Mutations in a minibinder against 14 kDa phosphohistidine phosphatase

Target, 14 kDa phosphohistidine phosphatase: MCTQTRAAALMANIPLADIDPSGVFKYVLIRVHSREEGDESEVDIVRGYGWAEYHADIYDKVSEELEKGGHLDCECIGGGRIKHDAQAKKIHVYGYSMGFGRANHAVATEKLQARYPDYEVTWANEGY

Starting binder: QNNLGGEDEKPEETRKFFFQLRKAAEEYLKKISSKRERRRERKRIYRQIDLLLKEIKRRLRQQ

All structures and outcomes here were predicted by computation, and none was checked by experiment.

1. The first round applied R36V/R42D/K57A to the starting binder. Its Arg36 had hydrogen-bonded to the backbone of target Arg35, Arg42 had formed a salt bridge with target Glu75, and Lys57 had grazed target Tyr54. Predicted binding was reduced, so the start remained the incumbent. Val36 kept no stable contact, Ala57 still grazed the tyrosine, and Asp42 put a negative charge beside target Glu75. Repulsion was a plausible cause, although the mutations were not separated.

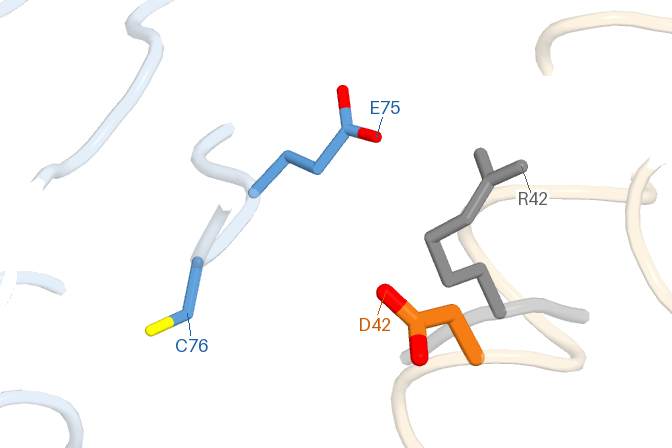
R42D near target Glu75 and Cys76, with the old side chain gray, the new one orange and target residues blue. These views use one predicted model apiece and draw its polar contacts as dashes; the text counts only contacts that most of the models share.

2. D8V/F18E/R61Q replaced the binder's salt-bridge partners for target Arg81 (Asp8) and Glu53 (Arg61), along with Phe18, which lay against target Met98. The set was predicted to weaken binding greatly and was dropped. The variant could not be placed reliably, leaving its contacts unknown. A charge beside the nonpolar methionine may have contributed.

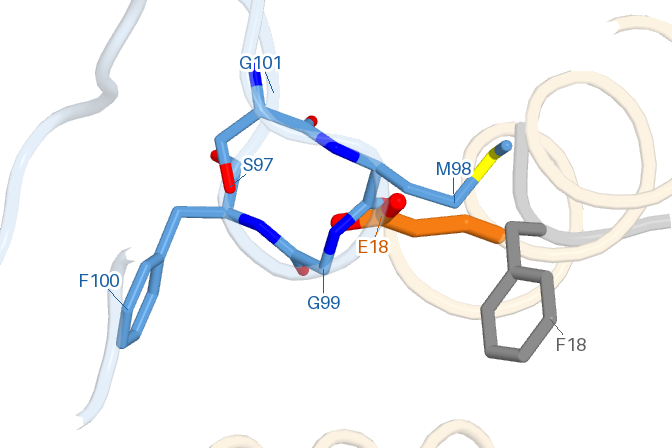
F18E, with the variant overlaid on the earlier pose, beside target Ser97 through Gly101.

3. R42Y alone exchanged the arginine paired with target Glu75 for an aromatic residue. Predicted binding fell sharply, and the incumbent stayed. Binder Tyr42 rested against that glutamate and hydrogen-bonded to the backbone of target Cys76, but the binder shifted, and its Tyr46 and Ile49 left target Gly99. Accommodating this ring apparently cost packing farther along the helix.

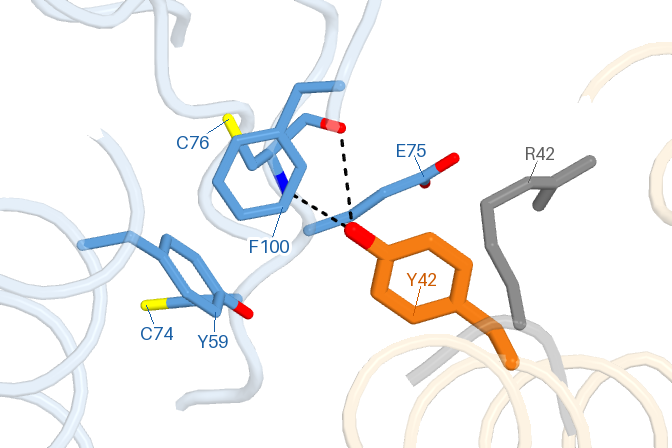
R42Y among target Tyr59, Cys74, Glu75, Cys76 and Phe100.

4. N2M altered a binder loop residue that only brushed target Val24. Predicted binding was essentially unchanged, and the mutation was not kept. Binder Met2 found no lasting partner, suggesting that this position contributed little.

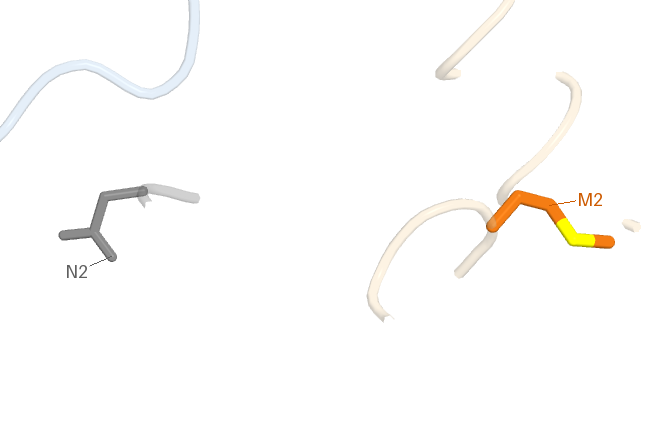
N2M, with the old binder overlaid on the new pose and no target residue close enough to draw.

5. R42H/K57M changed the binder's salt-bridge partner for target Glu75 and the lysine that skimmed target Tyr54. Predicted binding improved, making this the incumbent. Binder His42 only lightly touched target Glu75 and Cys76, whereas binder Met57 packed against target Tyr54. A flexible, nonpolar methionine suits an aromatic surface and may have outweighed the lost salt bridge, but neither mutation was tested alone.

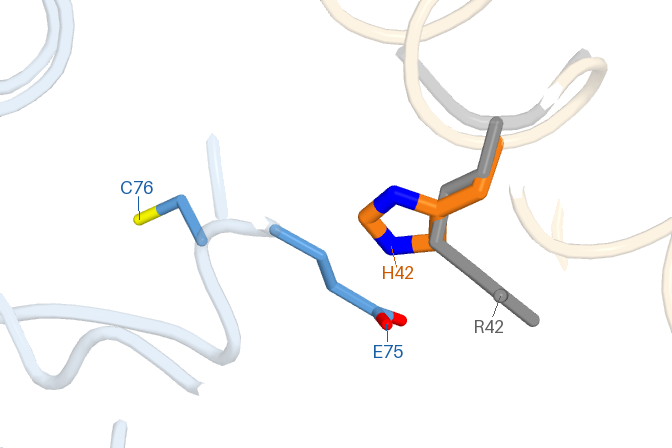
R42H beside target Glu75 and Cys76.

6. D50N neutralized a binder aspartate that sat against target Ala56, near the like charge of target Asp60. It was predicted to strengthen binding and was carried forward. Binder Asn50 retained the alanine contact, added packing with target Gly99 and Phe100, and hydrogen-bonded to that glycine's backbone. Unlike a carboxylate, an amide can donate a hydrogen bond, and this one probably also relieved repulsion. Elsewhere, binder Lys43 gained a hydrogen bond to the backbone of target Cys74, while binder Arg47 lost its salt bridge to target Asp60.

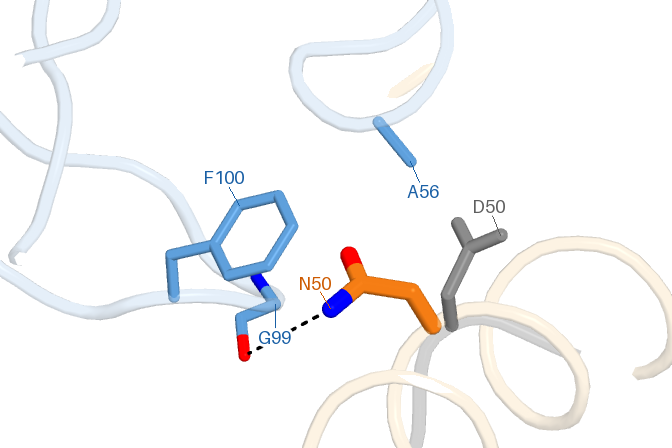
D50N with target Ala56, Gly99 and Phe100.

7. E7Y/N50Y replaced that asparagine and binder Glu7, which in the incumbent contacted target Lys26, Tyr54 and His55 and hydrogen-bonded to His55 and the Met98 backbone. A large reduction in predicted binding ruled the pair out. In a shifted pose, binder Tyr7 lay against target Tyr128, and binder Tyr50 against target Tyr54 and Ala56. The hydrogen bond to target Gly99 vanished, as did the salt bridge from binder Lys54 to target Asp57. Tyrosine may have been too bulky at position 50, though either mutation could have been responsible.

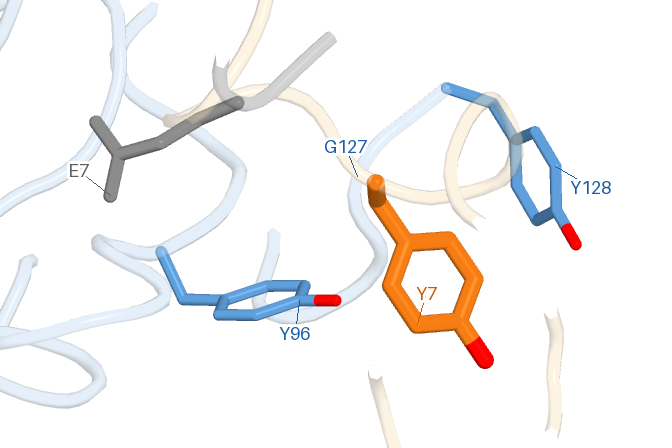
E7Y, with the old binder overlaid on the new pose, near target Tyr96, Gly127 and Tyr128.

8. In D8N/I49K, binder Asp8 had formed salt bridges with target Lys26 and Arg81, and binder Ile49 had rested on target Gly99. Predicted binding was greatly reduced, and both mutations were discarded. Binder Asn8 touched target Tyr128 instead, and binder Lys49 hydrogen-bonded to the glycine's backbone. Binder Arg22 also lost its hold on the target's Met98 backbone and Phe100. The cost could have come from the missing salt bridges, a charge in place of nonpolar packing, or both.

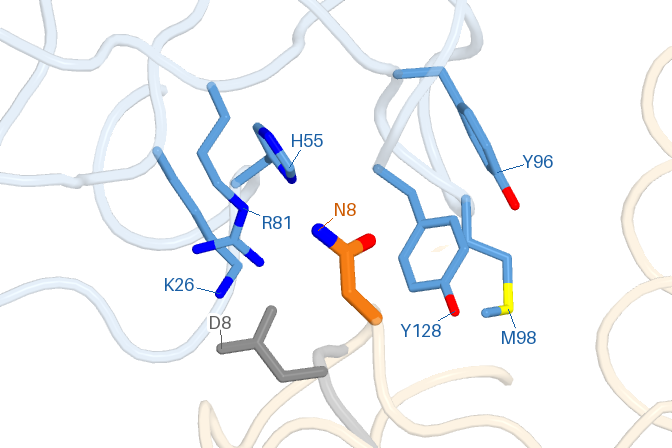
D8N with target residues including Lys26, Arg81 and Tyr128.

9. G6K/K10V changed two binder loop residues: Gly6, which brushed target Glu53 and Tyr54, and Lys10, which leaned on target Met98. The incumbent stood, as predicted binding hardly moved. Binder Lys6 had no persistent contact and Val10 only grazed the methionine. Gains and losses elsewhere may have cancelled, and the lysine at position 10 seemed dispensable.

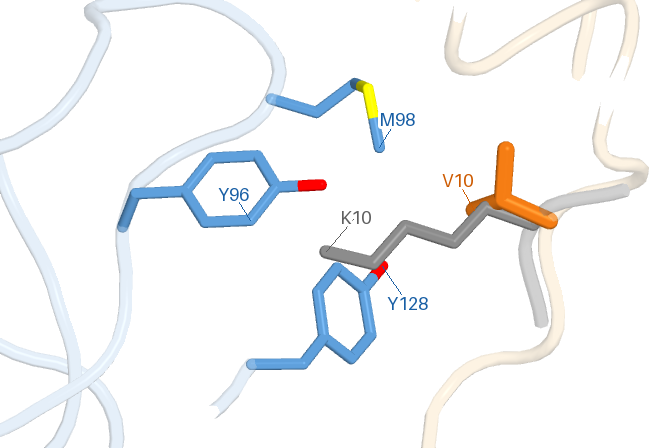
K10V near target Tyr96, Met98 and Tyr128.

10. E7D/R36K/H42R shortened the binder glutamate bonded to target His55 and Met98, and replaced residues lightly touching target Arg35 through Glu37 (binder Arg36) and target Glu75 and Cys76 (binder His42). Predicted binding was about the same, and none was retained. Binder Asp7 moved to target Tyr96, binder Lys36 had no stable partner, and binder Arg42 regained its salt bridge with target Glu75. That bridge apparently added little or was offset by the other changes.

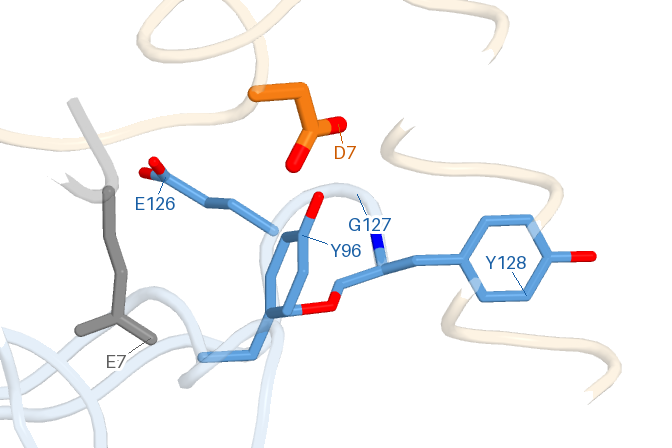
E7D, with the old binder overlaid on the new pose, near target Tyr96 and Glu126 through Tyr128.

11. R61H replaced a binder arginine that paired with target Glu53 and hydrogen-bonded to target Tyr54. It left predicted binding effectively unchanged and was not adopted. Binder His61 made no lasting contact, and the pose shifted. The arginine's interactions, near the binder's end, were probably worth little, as is common for polar contacts that compete with water.

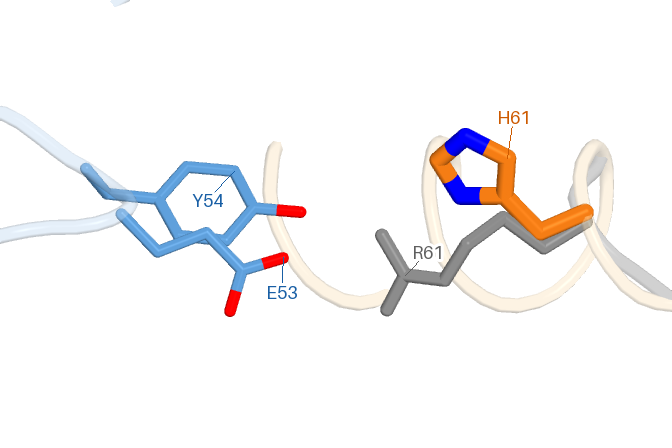
R61H with target Glu53 and Tyr54.

12. E7Q removed the charge from the binder glutamate contacting target Lys26, Tyr54, His55 and Met98. No clear change in predicted binding followed, so the incumbent remained. Binder Gln7 merely skimmed target Arg81. The contacts did not explain why losing that network cost so little.

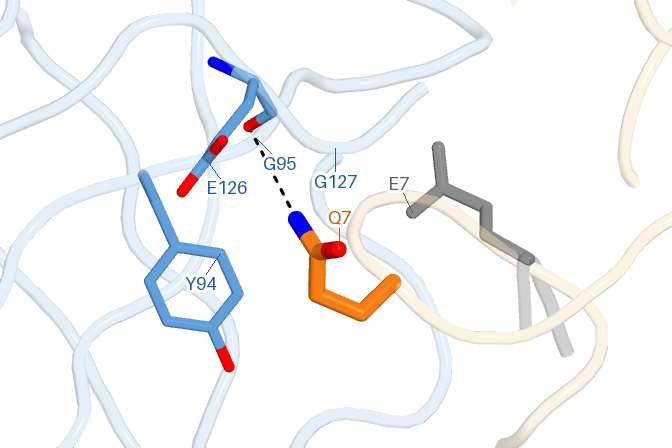
E7Q, with the old binder overlaid on the new pose, near target Tyr94, Gly95, Glu126 and Gly127.

13. R15K exchanged an arginine in the binder's first helix that lay against target Tyr96. Predicted binding held level, and the arginine stayed. Binder Lys15 only brushed target Tyr96 and Met98, suggesting that close packing here was optional. Binder Asn50 also lost its hydrogen bond to target Gly99, so that bond alone probably did not explain round 6.

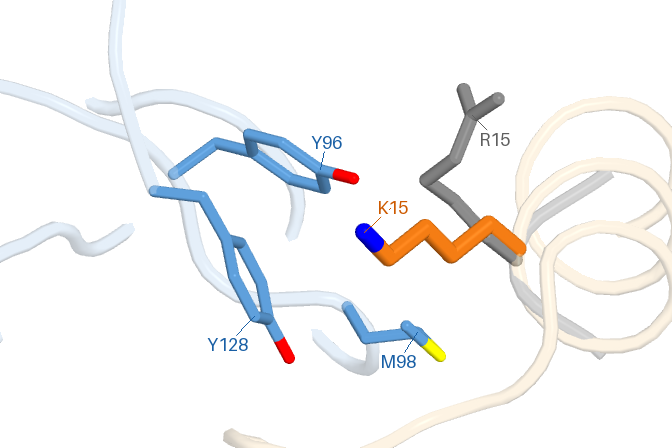
R15K beside target Tyr96, Met98 and Tyr128.

14. D8A trimmed the binder aspartate that bridged to target Lys26 and Arg81. Predicted binding was roughly unchanged, and the mutation was set aside. Binder Ala8 barely reached target Arg81. The salt bridges thus appeared expendable, which shifted suspicion in round 8 toward I49K, although alanine and asparagine need not behave alike.

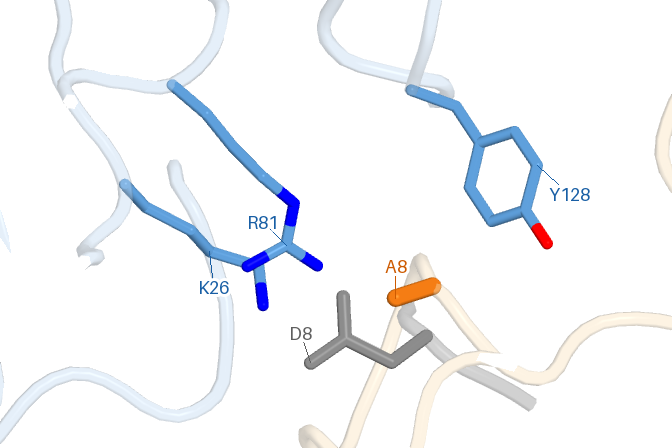
D8A with target Lys26, Arg81 and Tyr128.

15. G5A/I49V altered a binder glycine without a stable partner and the isoleucine resting on target Gly99. The pair was predicted neither to strengthen nor to weaken binding appreciably, and was not kept. Binder Ala5 grazed target Lys26 and Glu53, while binder Val49 preserved the glycine contact. A smaller nonpolar side chain seemed sufficient to cover this stretch of backbone.

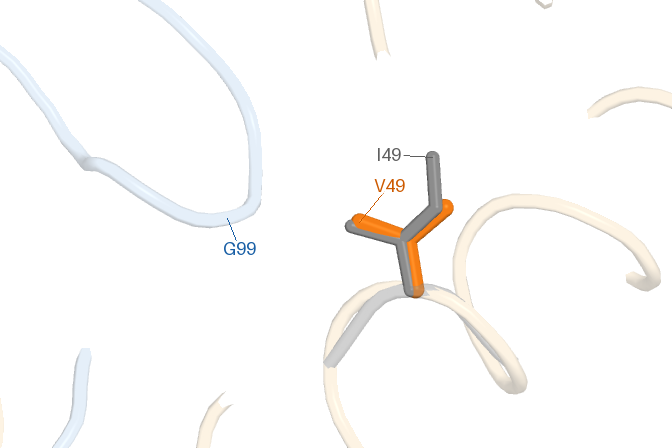
I49V beside target Gly99.

16. E7D/K10A/R36K changed the binder glutamate bonded to target His55 and Met98, the lysine lying on that methionine, and the arginine skimming target Arg35 through Glu37. Predicted binding was improved, and the variant became the incumbent. Binder Asp7 formed a salt bridge with target Lys26 and packed against target Tyr54 and Met98. Binder Ala10 kept the methionine contact, and binder Lys36 paired with target Glu37. Since E7D and R36K had brought no gain alongside H42R in round 10, the small alanine may have let the loop settle differently, but it was not tested alone.

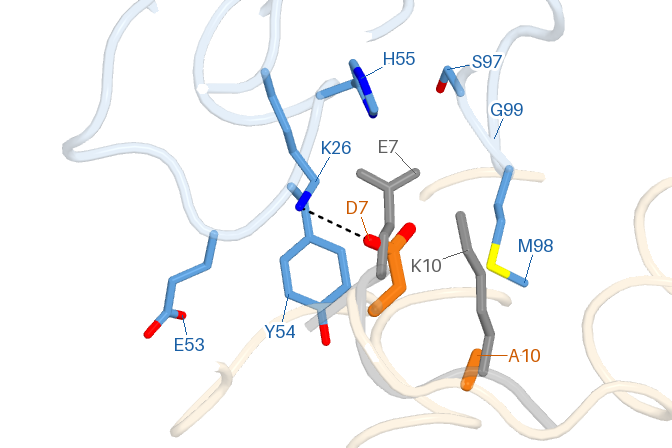
E7D/K10A with target residues including Lys26, Tyr54, His55 and Met98.

17. R39S shortened a binder arginine that lay against target His33 and formed a salt bridge with target Glu75. With predicted binding about the same, the incumbent was retained. Binder Ser39 hydrogen-bonded to both partners, and binder Lys35 gained a salt bridge with target Glu42, perhaps making up the difference.

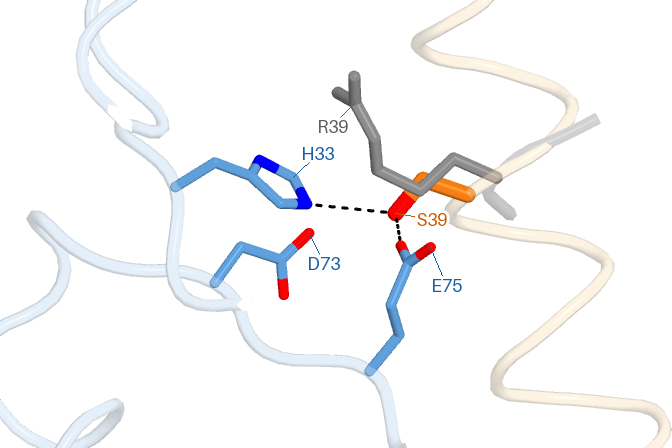
R39S near target His33, Asp73 and Glu75.

18. K36R reverted the binder lysine paired with target Glu37. Predicted binding showed no real change, and the lysine remained. Binder Arg36 only grazed that glutamate, and binder Arg39 lost its bridge to target Glu75. R36K was therefore unlikely to have been the main source of the gain in round 16.

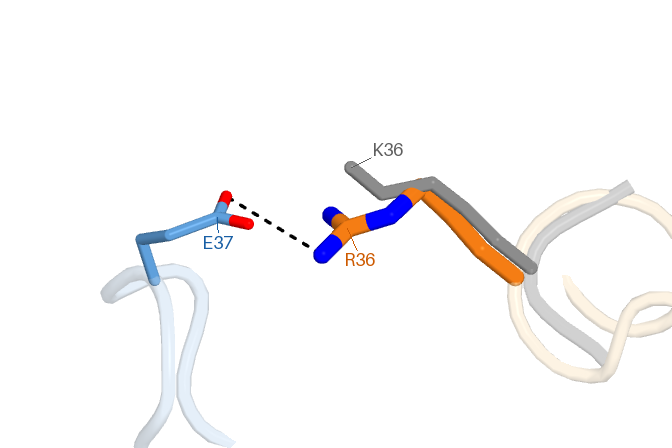
K36R beside target Glu37.

The best design carried E7D/K10A/R36K/R42H/D50N/K57M, and its predicted binding was greatly improved over the start, with a confidently modelled interface.

Final binder: QNNLGGDDEAPEETRKFFFQLRKAAEEYLKKISSKKERRREHKRIYRQINLLLKEIMRRLRQQ

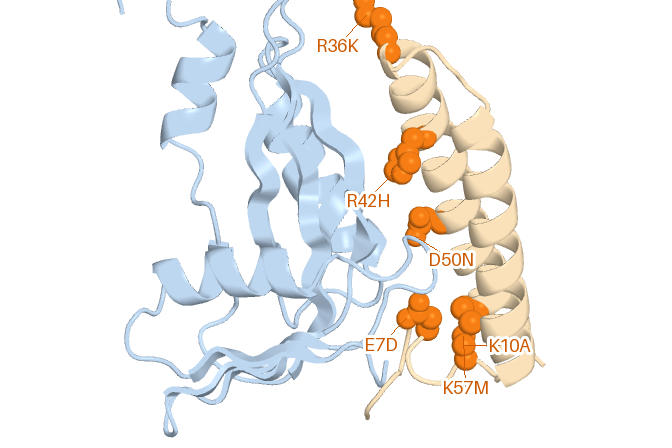
The final complex, with the target pale blue, the binder pale orange and side chains differing from the start as orange spheres.

The predictions favored a binder that covered the target's Met98 to Gly101 loop and its Tyr54. Binder Phe18, Arg22, Tyr46, Ile49 and Leu53 supplied much of that packing. The clearest preference was for neutral asparagine over aspartate at binder position 50, the only improvement isolated to one mutation. Nonpolar isoleucine or valine suited position 49. Binder Met57 was favored together with His42, and Asp7 and Ala10 as part of a combination. Positive binder residues faced the target's Glu37, Glu40, Asp73 and Glu75, but salt bridges from binder positions 8, 36, 39 and 61 could each be given up at little predicted cost.

The predictions argued directly against tyrosine at binder position 42. Less certainly, because each came with other mutations, they disfavored acids at positions 18 and 42, lysine at 49 and a bulky ring at 50.